The surface covered by this antibody Fv combines a hydrophobic patch of helical side chains with loops rich in small and polar residues. It belongs to the carrier domain of the hybrid PKS-NRPS synthetase gkaA from Penicillium citrinum.

Target: FSLTPTEDKLARVWDSILPLQSQGLHTLTSASDFFQVGGNSMLLIDLRNAVRREFDIDIPLLRLFEHSSISAMASLITPAS

Starting Fv: VH: QVQLLESGAELARPGASVKLSCKASGYTIKYSDMQWVRQRPGQGLEWIGAIFPVIGFARYSQKFKGKATLTADTSSSTASMQLSSLASEDSAVYYCARFNYRDDYWGQGTSVTVSS VL: DIQMTQSPSSLSASLGGKVTITCKANQDLYYNVAWYQHKPGKGPRLLIYYASRLESGISSRFSGSGSGRDYSFSISNLEPEDAATYYCLQNPNILKTFGGGTKLEIK

Predicted complex (target, then binder):
Amino acid sequence: FSLTPTEDKLARVWDSILPLQSQGLHTLTSASDFFQVGGNSMLLIDLRNAVRREFDIDIPLLRLFEHSSISAMASLITPAS
Amino acid sequence: QVQLLESGAELARPGASVKLSCKASGYTIKYSDMQWVRQRPGQGLEWIGAIFPVIGFARYSQKFKGKATLTADTSSSTASMQLSSLASEDSAVYYCARFNYRDDYWGQGTSVTVSS
Amino acid sequence: DIQMTQSPSSLSASLGGKVTITCKANQDLYYNVAWYQHKPGKGPRLLIYYASRLESGISSRFSGSGSGRDYSFSISNLEPEDAATYYCLQNPNILKTFGGGTKLEIK
Repeated sequence: FSLTPTEDKLARVWDSILPLQSQGLHTLTSASDFFQVGGNSMLLIDLRNAVRREFDIDIPLLRLFEHSSISAMASLITPAS
Repeated sequence: QVQLLESGAELARPGASVKLSCKASGYTIKYSDMQWVRQRPGQGLEWIGAIFPVIGFARYSQKFKGKATLTADTSSSTASMQLSSLASEDSAVYYCARFNYRDDYWGQGTSVTVSS
Repeated sequence: DIQMTQSPSSLSASLGGKVTITCKANQDLYYNVAWYQHKPGKGPRLLIYYASRLESGISSRFSGSGSGRDYSFSISNLEPEDAATYYCLQNPNILKTFGGGTKLEIK
């Protein structure tokens, strides 16, 4: 129900990139998908750069593409196991 | 400004393959998804798939896996769709398009007619 | 693949009236729904994006609403040029799905 610390920080990174501030986008959940909330290929490049800047990790575009939900993408940054 | 110019009409026999092209101008295709949609006579719009040139991936609706193959040539800003094993139900107008949120541009459509 | 059920498949309405069409998905869309107008001999035209936002240059007679899996599109004060087929499009990421379409006739 609530976001983990990594997911919460990642959601704030998404908000800084996504063009949609006025509707329910402020309620990103662990199930939210980057491409479902207004993301696209150009913004995925920006996201990779922001993740590198904010988390000090460089995740290849392919992995971000394949792990495009908040929870899945956060596990690339801070693996549970 | 973005413009999408599709290749000309195709007439094919059952079992053949055709390759449709879509040339983009006013924007480099390298950083842009290119999507394909068809409309059969008297039918609604059907999404076929999209290609992601930056990472070289394509994704297809389940119906078109094995039927459509999407490629892109970033040096010529051209996306292509090959339709294989053509049947009469593949007769349609095929559009290339960009569906990136509000970034919404359509080609003029390419007619494919499959007849014996 | 996400499935979209659009209803009705056709409808007829009078000038100056109002119509509403709906789309229901088999999963939550988080407002990632667009509405298109398609007329014979022309390319599809984006009217509404992100469920409720009016595209630039589109009349405020067009509106959209909804949440979760259930989304609606309305045209008020119908004009003759509104005769067209209307589609919802689920547009989350790579995989997209059109609704079956609604053919609107103005009588």

Structures and effects on binding alike come from a computed model of the interface, not from measurement. Binder residues are marked HC (heavy chain) or LC (light chain), unmarked residues are the target's, and numbering is sequential along each chain. Each round modifies the baseline, the best design so far. The starting Fv has no reliably modelled position on the target.

Round 1 changes LC arginine 53 to asparagine, in CDR-L2, and the predicted effect is positive. The Fv can now be placed, with LC Asn53 just grazing Gln23 and Leu25. So light a contact suggests that removing a long, charged side chain matters more than adding an amide. The substitution enters the baseline.

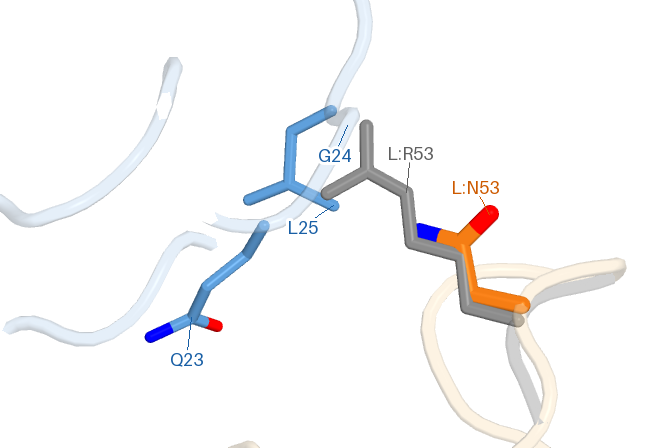
LC arginine 53 (gray, old binder overlaid on the new pose) to asparagine (orange), beside target Gln23, Gly24 and Leu25 (blue). Throughout, dashed lines are the polar contacts of just the one model drawn; the description keeps to bonds found in a majority of the models.

Round 2 pairs HC aspartate 33 to glycine with LC isoleucine 94 to arginine. The predicted effect is strongly negative, and the baseline stands. HC Asp33 in CDR-H1 hydrogen-bonds to Ser41, and LC Ile94 in CDR-L3 rests against Phe35 and Phe65; the variant cannot be placed reliably. Either deleting the bond or forcing charge into a hydrophobic patch could be responsible.

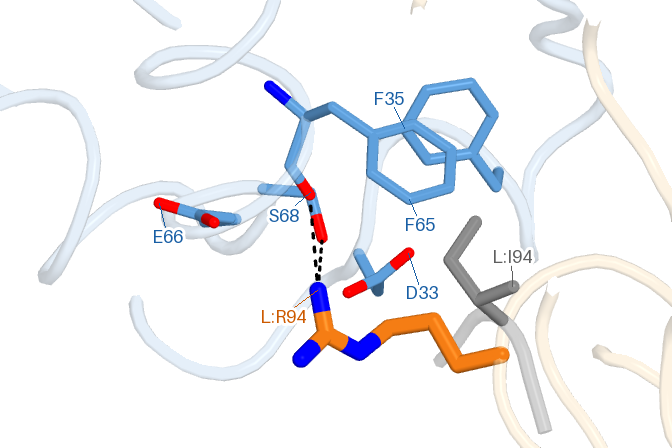
LC isoleucine 94 to arginine, with Phe35, Phe65 and Glu66.

In round 3, HC glycine 56 to aspartate and LC tyrosine 30 to glycine have a negative predicted effect and are dropped. HC position 56 has no persistent contact either way, while LC position 30, in CDR-L1, gives up most of its packing on Ala31. New hydrogen bonds to Ala31 and Ser32 apparently fail to offset this and the loss of others to Gln23 and Gln36.

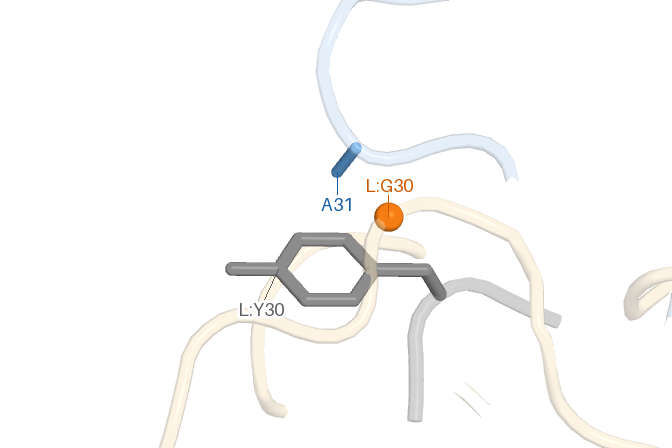
LC tyrosine 30 to glycine, beside Ala31.

Round 4 takes HC phenylalanine 57 to isoleucine, in CDR-H2. The predicted effect is positive, so isoleucine stays. Both side chains lie against Leu62 and Phe65, and the contacts alone do not explain the gain; a smaller, branched hydrophobe may simply fit better.

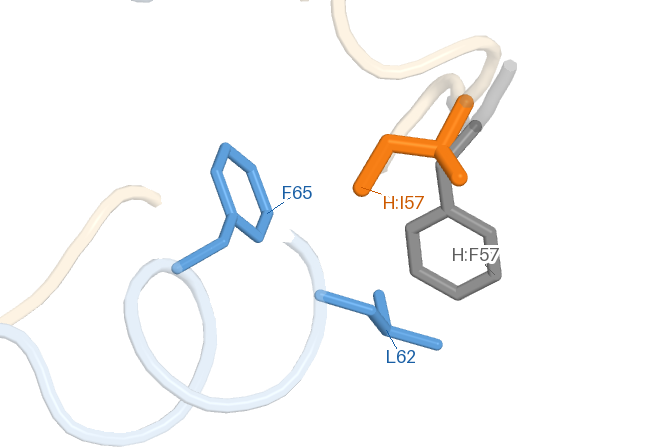
HC phenylalanine 57 to isoleucine, with Leu62 and Phe65.

Round 5 combines HC tyrosine 101 to tryptophan with LC tyrosine 50 to arginine, for a large negative predicted effect. In the baseline, HC Tyr101 in CDR-H3 covers Gln23, Gln36, Val37 and Gly38, and LC Tyr50 leans on Leu25. The variant has no dependable placement, perhaps through excess bulk at the first site or charge at the second, and is discarded.

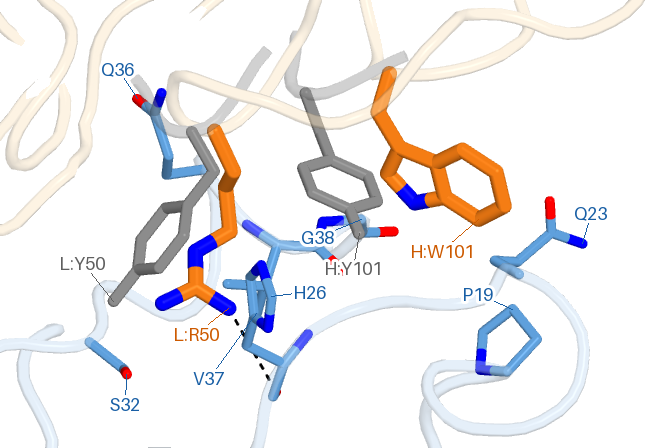
HC tyrosine 101 to tryptophan and LC tyrosine 50 to arginine, with Gln23, Gln36, Val37 and Gly38.

For round 6, HC tyrosine 101 to phenylalanine with LC asparagine 93 to glycine, the predicted effect is positive. The Fv shifts, and the ring, now without its hydroxyl, moves onto Gln21 and Ser22. Where LC Asn93 only brushes Asp33 and Gln36, glycine forms a backbone-to-backbone hydrogen bond with Phe35, plausibly through its greater flexibility. Other contacts come and go, so neither substitution earns sole credit. Both are carried forward.

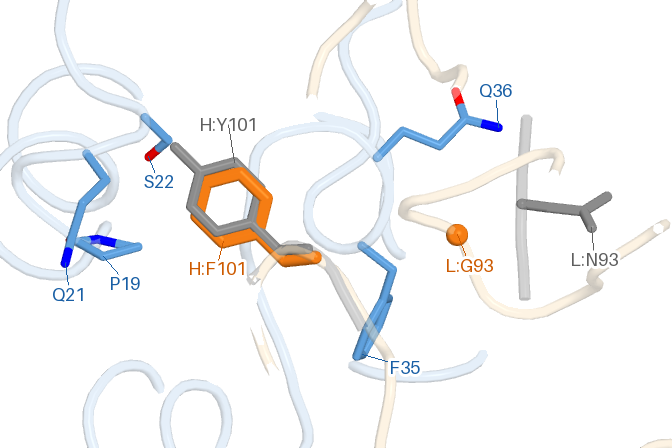
HC tyrosine 101 to phenylalanine and LC asparagine 93 to glycine, old binder overlaid on the new pose, with Gln21, Ser22 and Phe35.

Round 7 tries HC lysine 30 to phenylalanine and HC isoleucine 57 to tryptophan. The predicted effect is sharply negative, and neither is kept. No trustworthy complex emerges. Because HC Lys30 has no lasting target contact, crowding by tryptophan where isoleucine meets Leu62 and Phe65 is the likelier cause, though it is not isolated.

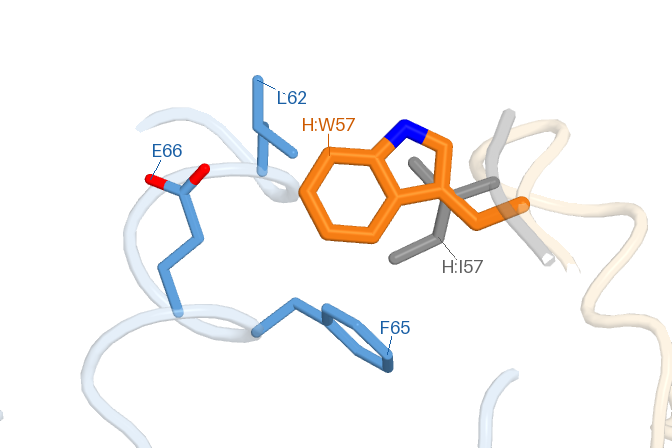
HC isoleucine 57 to tryptophan, with Leu62, Phe65 and Glu66.

Round 8 returns HC phenylalanine 101 to tyrosine and changes LC asparagine 32 to tryptophan, with a strongly negative predicted effect. Tryptophan replaces faint contacts at His26 and Gln36 with packing from Gln36 to Gly38 and a bond to the Gln36 backbone. However, HC residue 101 leaves Gln21 and Ser22 to skim Pro19, and LC Tyr50 loses His26. The indole may gain its contacts at its neighbours' expense. The baseline holds.

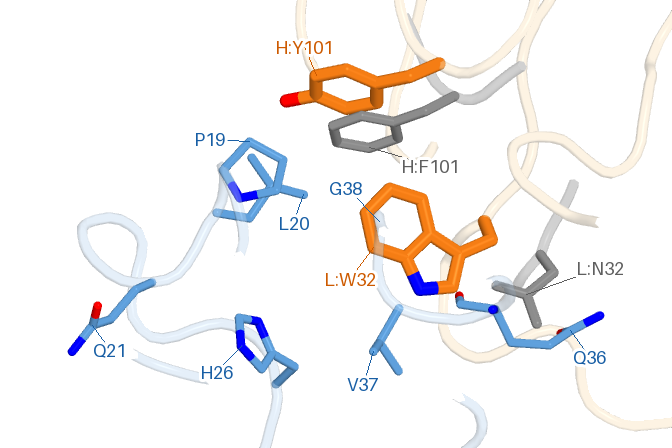
LC asparagine 32 to tryptophan and HC phenylalanine 101 to tyrosine, with Pro19, Gln21, His26 and Gln36.

The predicted effect of round 9, LC isoleucine 94 to leucine, is negative, and isoleucine remains. Both isomers contact Phe35 and Phe65, leaving the difference unexplained, although the position of the branch may matter against these rings.

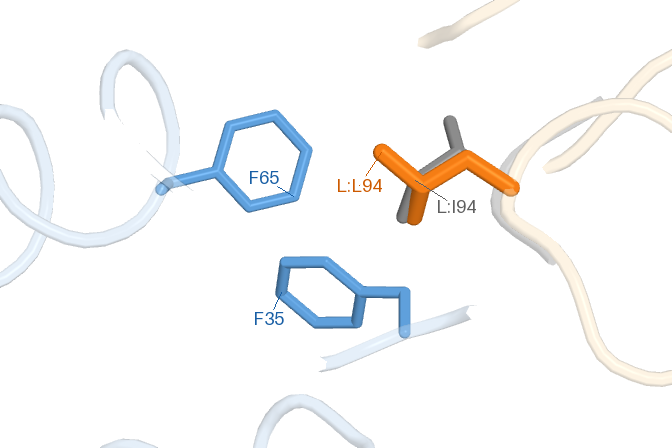
LC isoleucine 94 to leucine, with Phe35 and Phe65.

Round 10 changes LC proline 92 to valine, and the predicted effect is heavily negative. Proline's packing against Gln36 dwindles to a touch, the Fv moves, and contacts with Gln21 and His26 disappear. Proline, which is retained, probably holds CDR-L3 in shape by restricting its backbone.

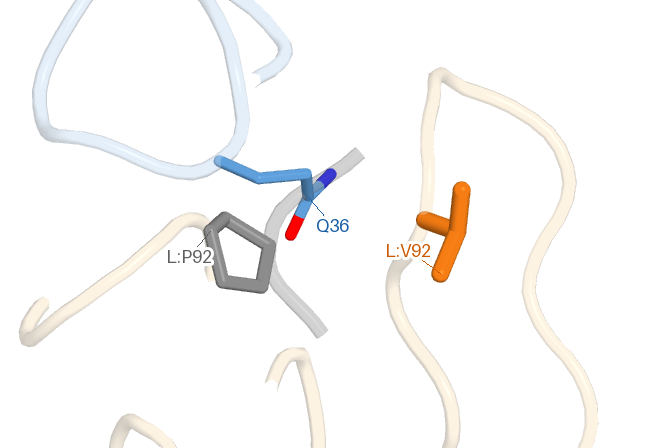
LC proline 92 to valine, old binder overlaid on the new pose, beside Gln36.

Round 11 joins HC isoleucine 55 to phenylalanine with LC asparagine 53 to serine. The predicted effect is negative by a wide margin, and both are dropped. The ring reaches Leu44 and Leu61 as well as isoleucine's partners, Leu62 and Phe65, while serine loses the faint Leu25 contact. The Fv shifts, shedding contacts with Ile45, Gln21 and Ser22, possibly to accommodate the larger side chain.

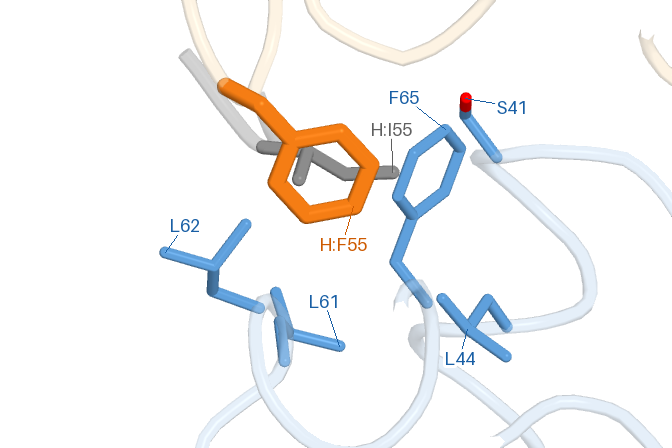
HC isoleucine 55 to phenylalanine, with Leu44, Leu61, Leu62 and Phe65.

In round 12, LC tyrosine 30 to leucine and LC asparagine 32 to glycine have a positive predicted effect and join the baseline. The old residues scarcely reach the target, both near His26. Leucine settles on Ala31 and Ser32, while glycine makes no persistent contact. Between them, LC Tyr31 gains hydrogen bonds to Ser32 and the Thr27 backbone. Smaller side chains may let CDR-L1 seat better, outweighing losses that include the bond from LC Gly93 to Phe35.

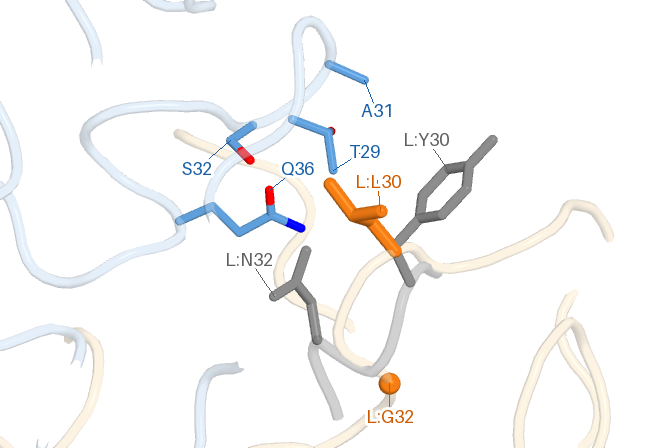
LC tyrosine 30 to leucine and LC asparagine 32 to glycine, old binder overlaid on the new pose, with Ala31, Ser32 and Gln36.

Round 13 takes LC asparagine 91 to aspartate; the predicted effect is negative, so asparagine stays. Its backbone hydrogen-bonds to Gln36, whereas aspartate keeps no steady contact. As the two are similar in shape, the added charge may unsettle the loop.

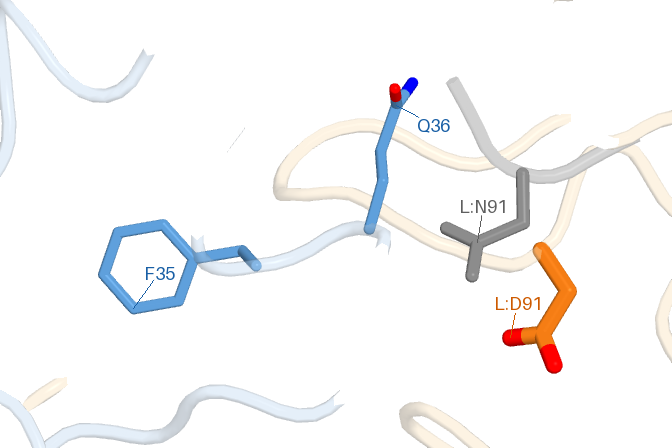
LC asparagine 91 to aspartate, with Phe35 and Gln36.

Round 14 couples HC phenylalanine 52 to glutamine with LC tyrosine 50 to aspartate, and the predicted effect is strongly negative. HC Phe52 lies against Phe65, while LC Tyr50 covers Leu25 and bonds to the Gln36 backbone. Smaller, polar replacements presumably cannot supply that packing. The variant has no reliable placement and is set aside.

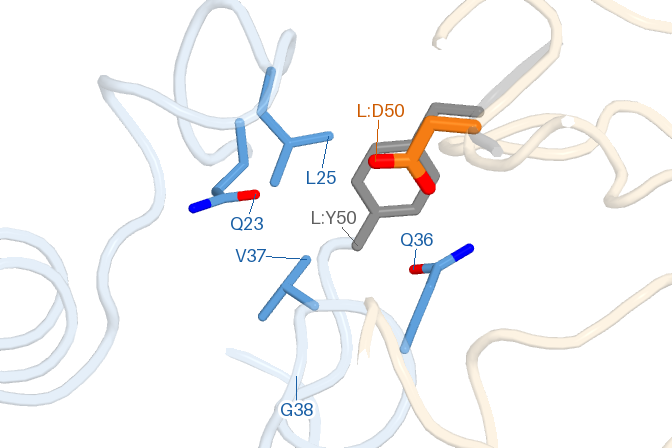
LC tyrosine 50 to aspartate, variant overlaid on the earlier pose, with Leu25, Gln36 and Val37.

Round 15 changes HC proline 53 to valine, with a negative predicted effect that leaves the baseline in place. Proline makes no sustained contact and valine merely grazes Ser41, so the cost may lie in the conformation of CDR-H2.

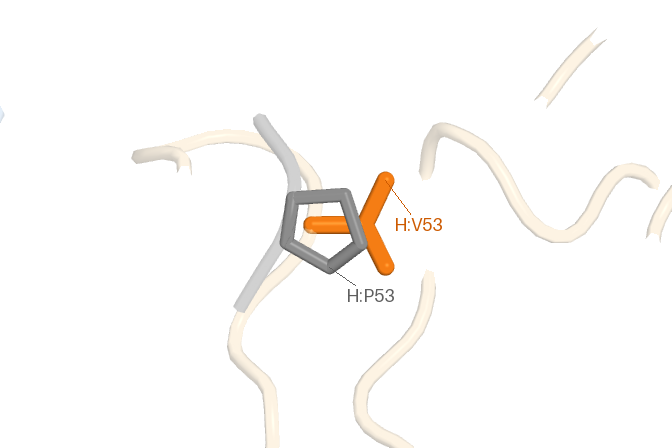
HC proline 53 to valine, with no target residue near enough to draw.

The best design is that of round 12, which also carries the substitutions of rounds 1, 4 and 6. Its interface is confidently modelled, and its predicted improvement over the start is large.

Final Fv: VH: QVQLLESGAELARPGASVKLSCKASGYTIKYSDMQWVRQRPGQGLEWIGAIFPVIGIARYSQKFKGKATLTADTSSSTASMQLSSLASEDSAVYYCARFNFRDDYWGQGTSVTVSS VL: DIQMTQSPSSLSASLGGKVTITCKANQDLLYGVAWYQHKPGKGPRLLIYYASNLESGISSRFSGSGSGRDYSFSISNLEPEDAATYYCLQNPGILKTFGGGTKLEIK

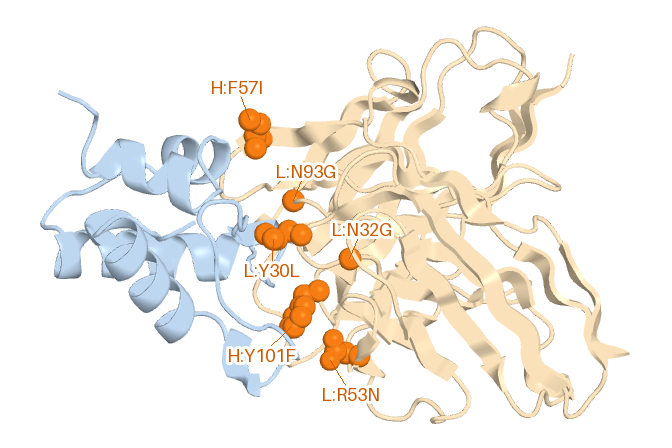
The final complex, target pale blue and binder pale orange, with side chains that differ from the start as orange spheres.

For this target, the predictions favor closely fitted hydrophobic side chains around Phe65. HC Phe52 meets that ring, as does HC Arg59; HC Ile55 and HC Ile57 bridge it to Leu62, and LC Ile94 to Phe35. HC Val54 covers Ile45, and HC Tyr31 covers Asn40 and Met42.

Around this patch they favor hydrogen-bonding partners: HC Asp33 for Ser41, HC Asn100 for Gly39, LC Tyr31 for Thr27 and Ser32, and LC Tyr50 and the LC Asn91 backbone for Gln36. Asparagine is preferred to arginine at LC 53. LC Leu30 with LC Gly32, and HC Phe101 with LC Gly93, are supported only as pairs.

The predictions disfavor valine in place of either loop proline, leucine at LC 94 and aspartate at LC 91. Less certainly, since these substitutions come in pairs, they disfavor charge at LC 50 or LC 94 and large rings at HC 55, HC 57 or LC 32, even where a ring adds contacts of its own.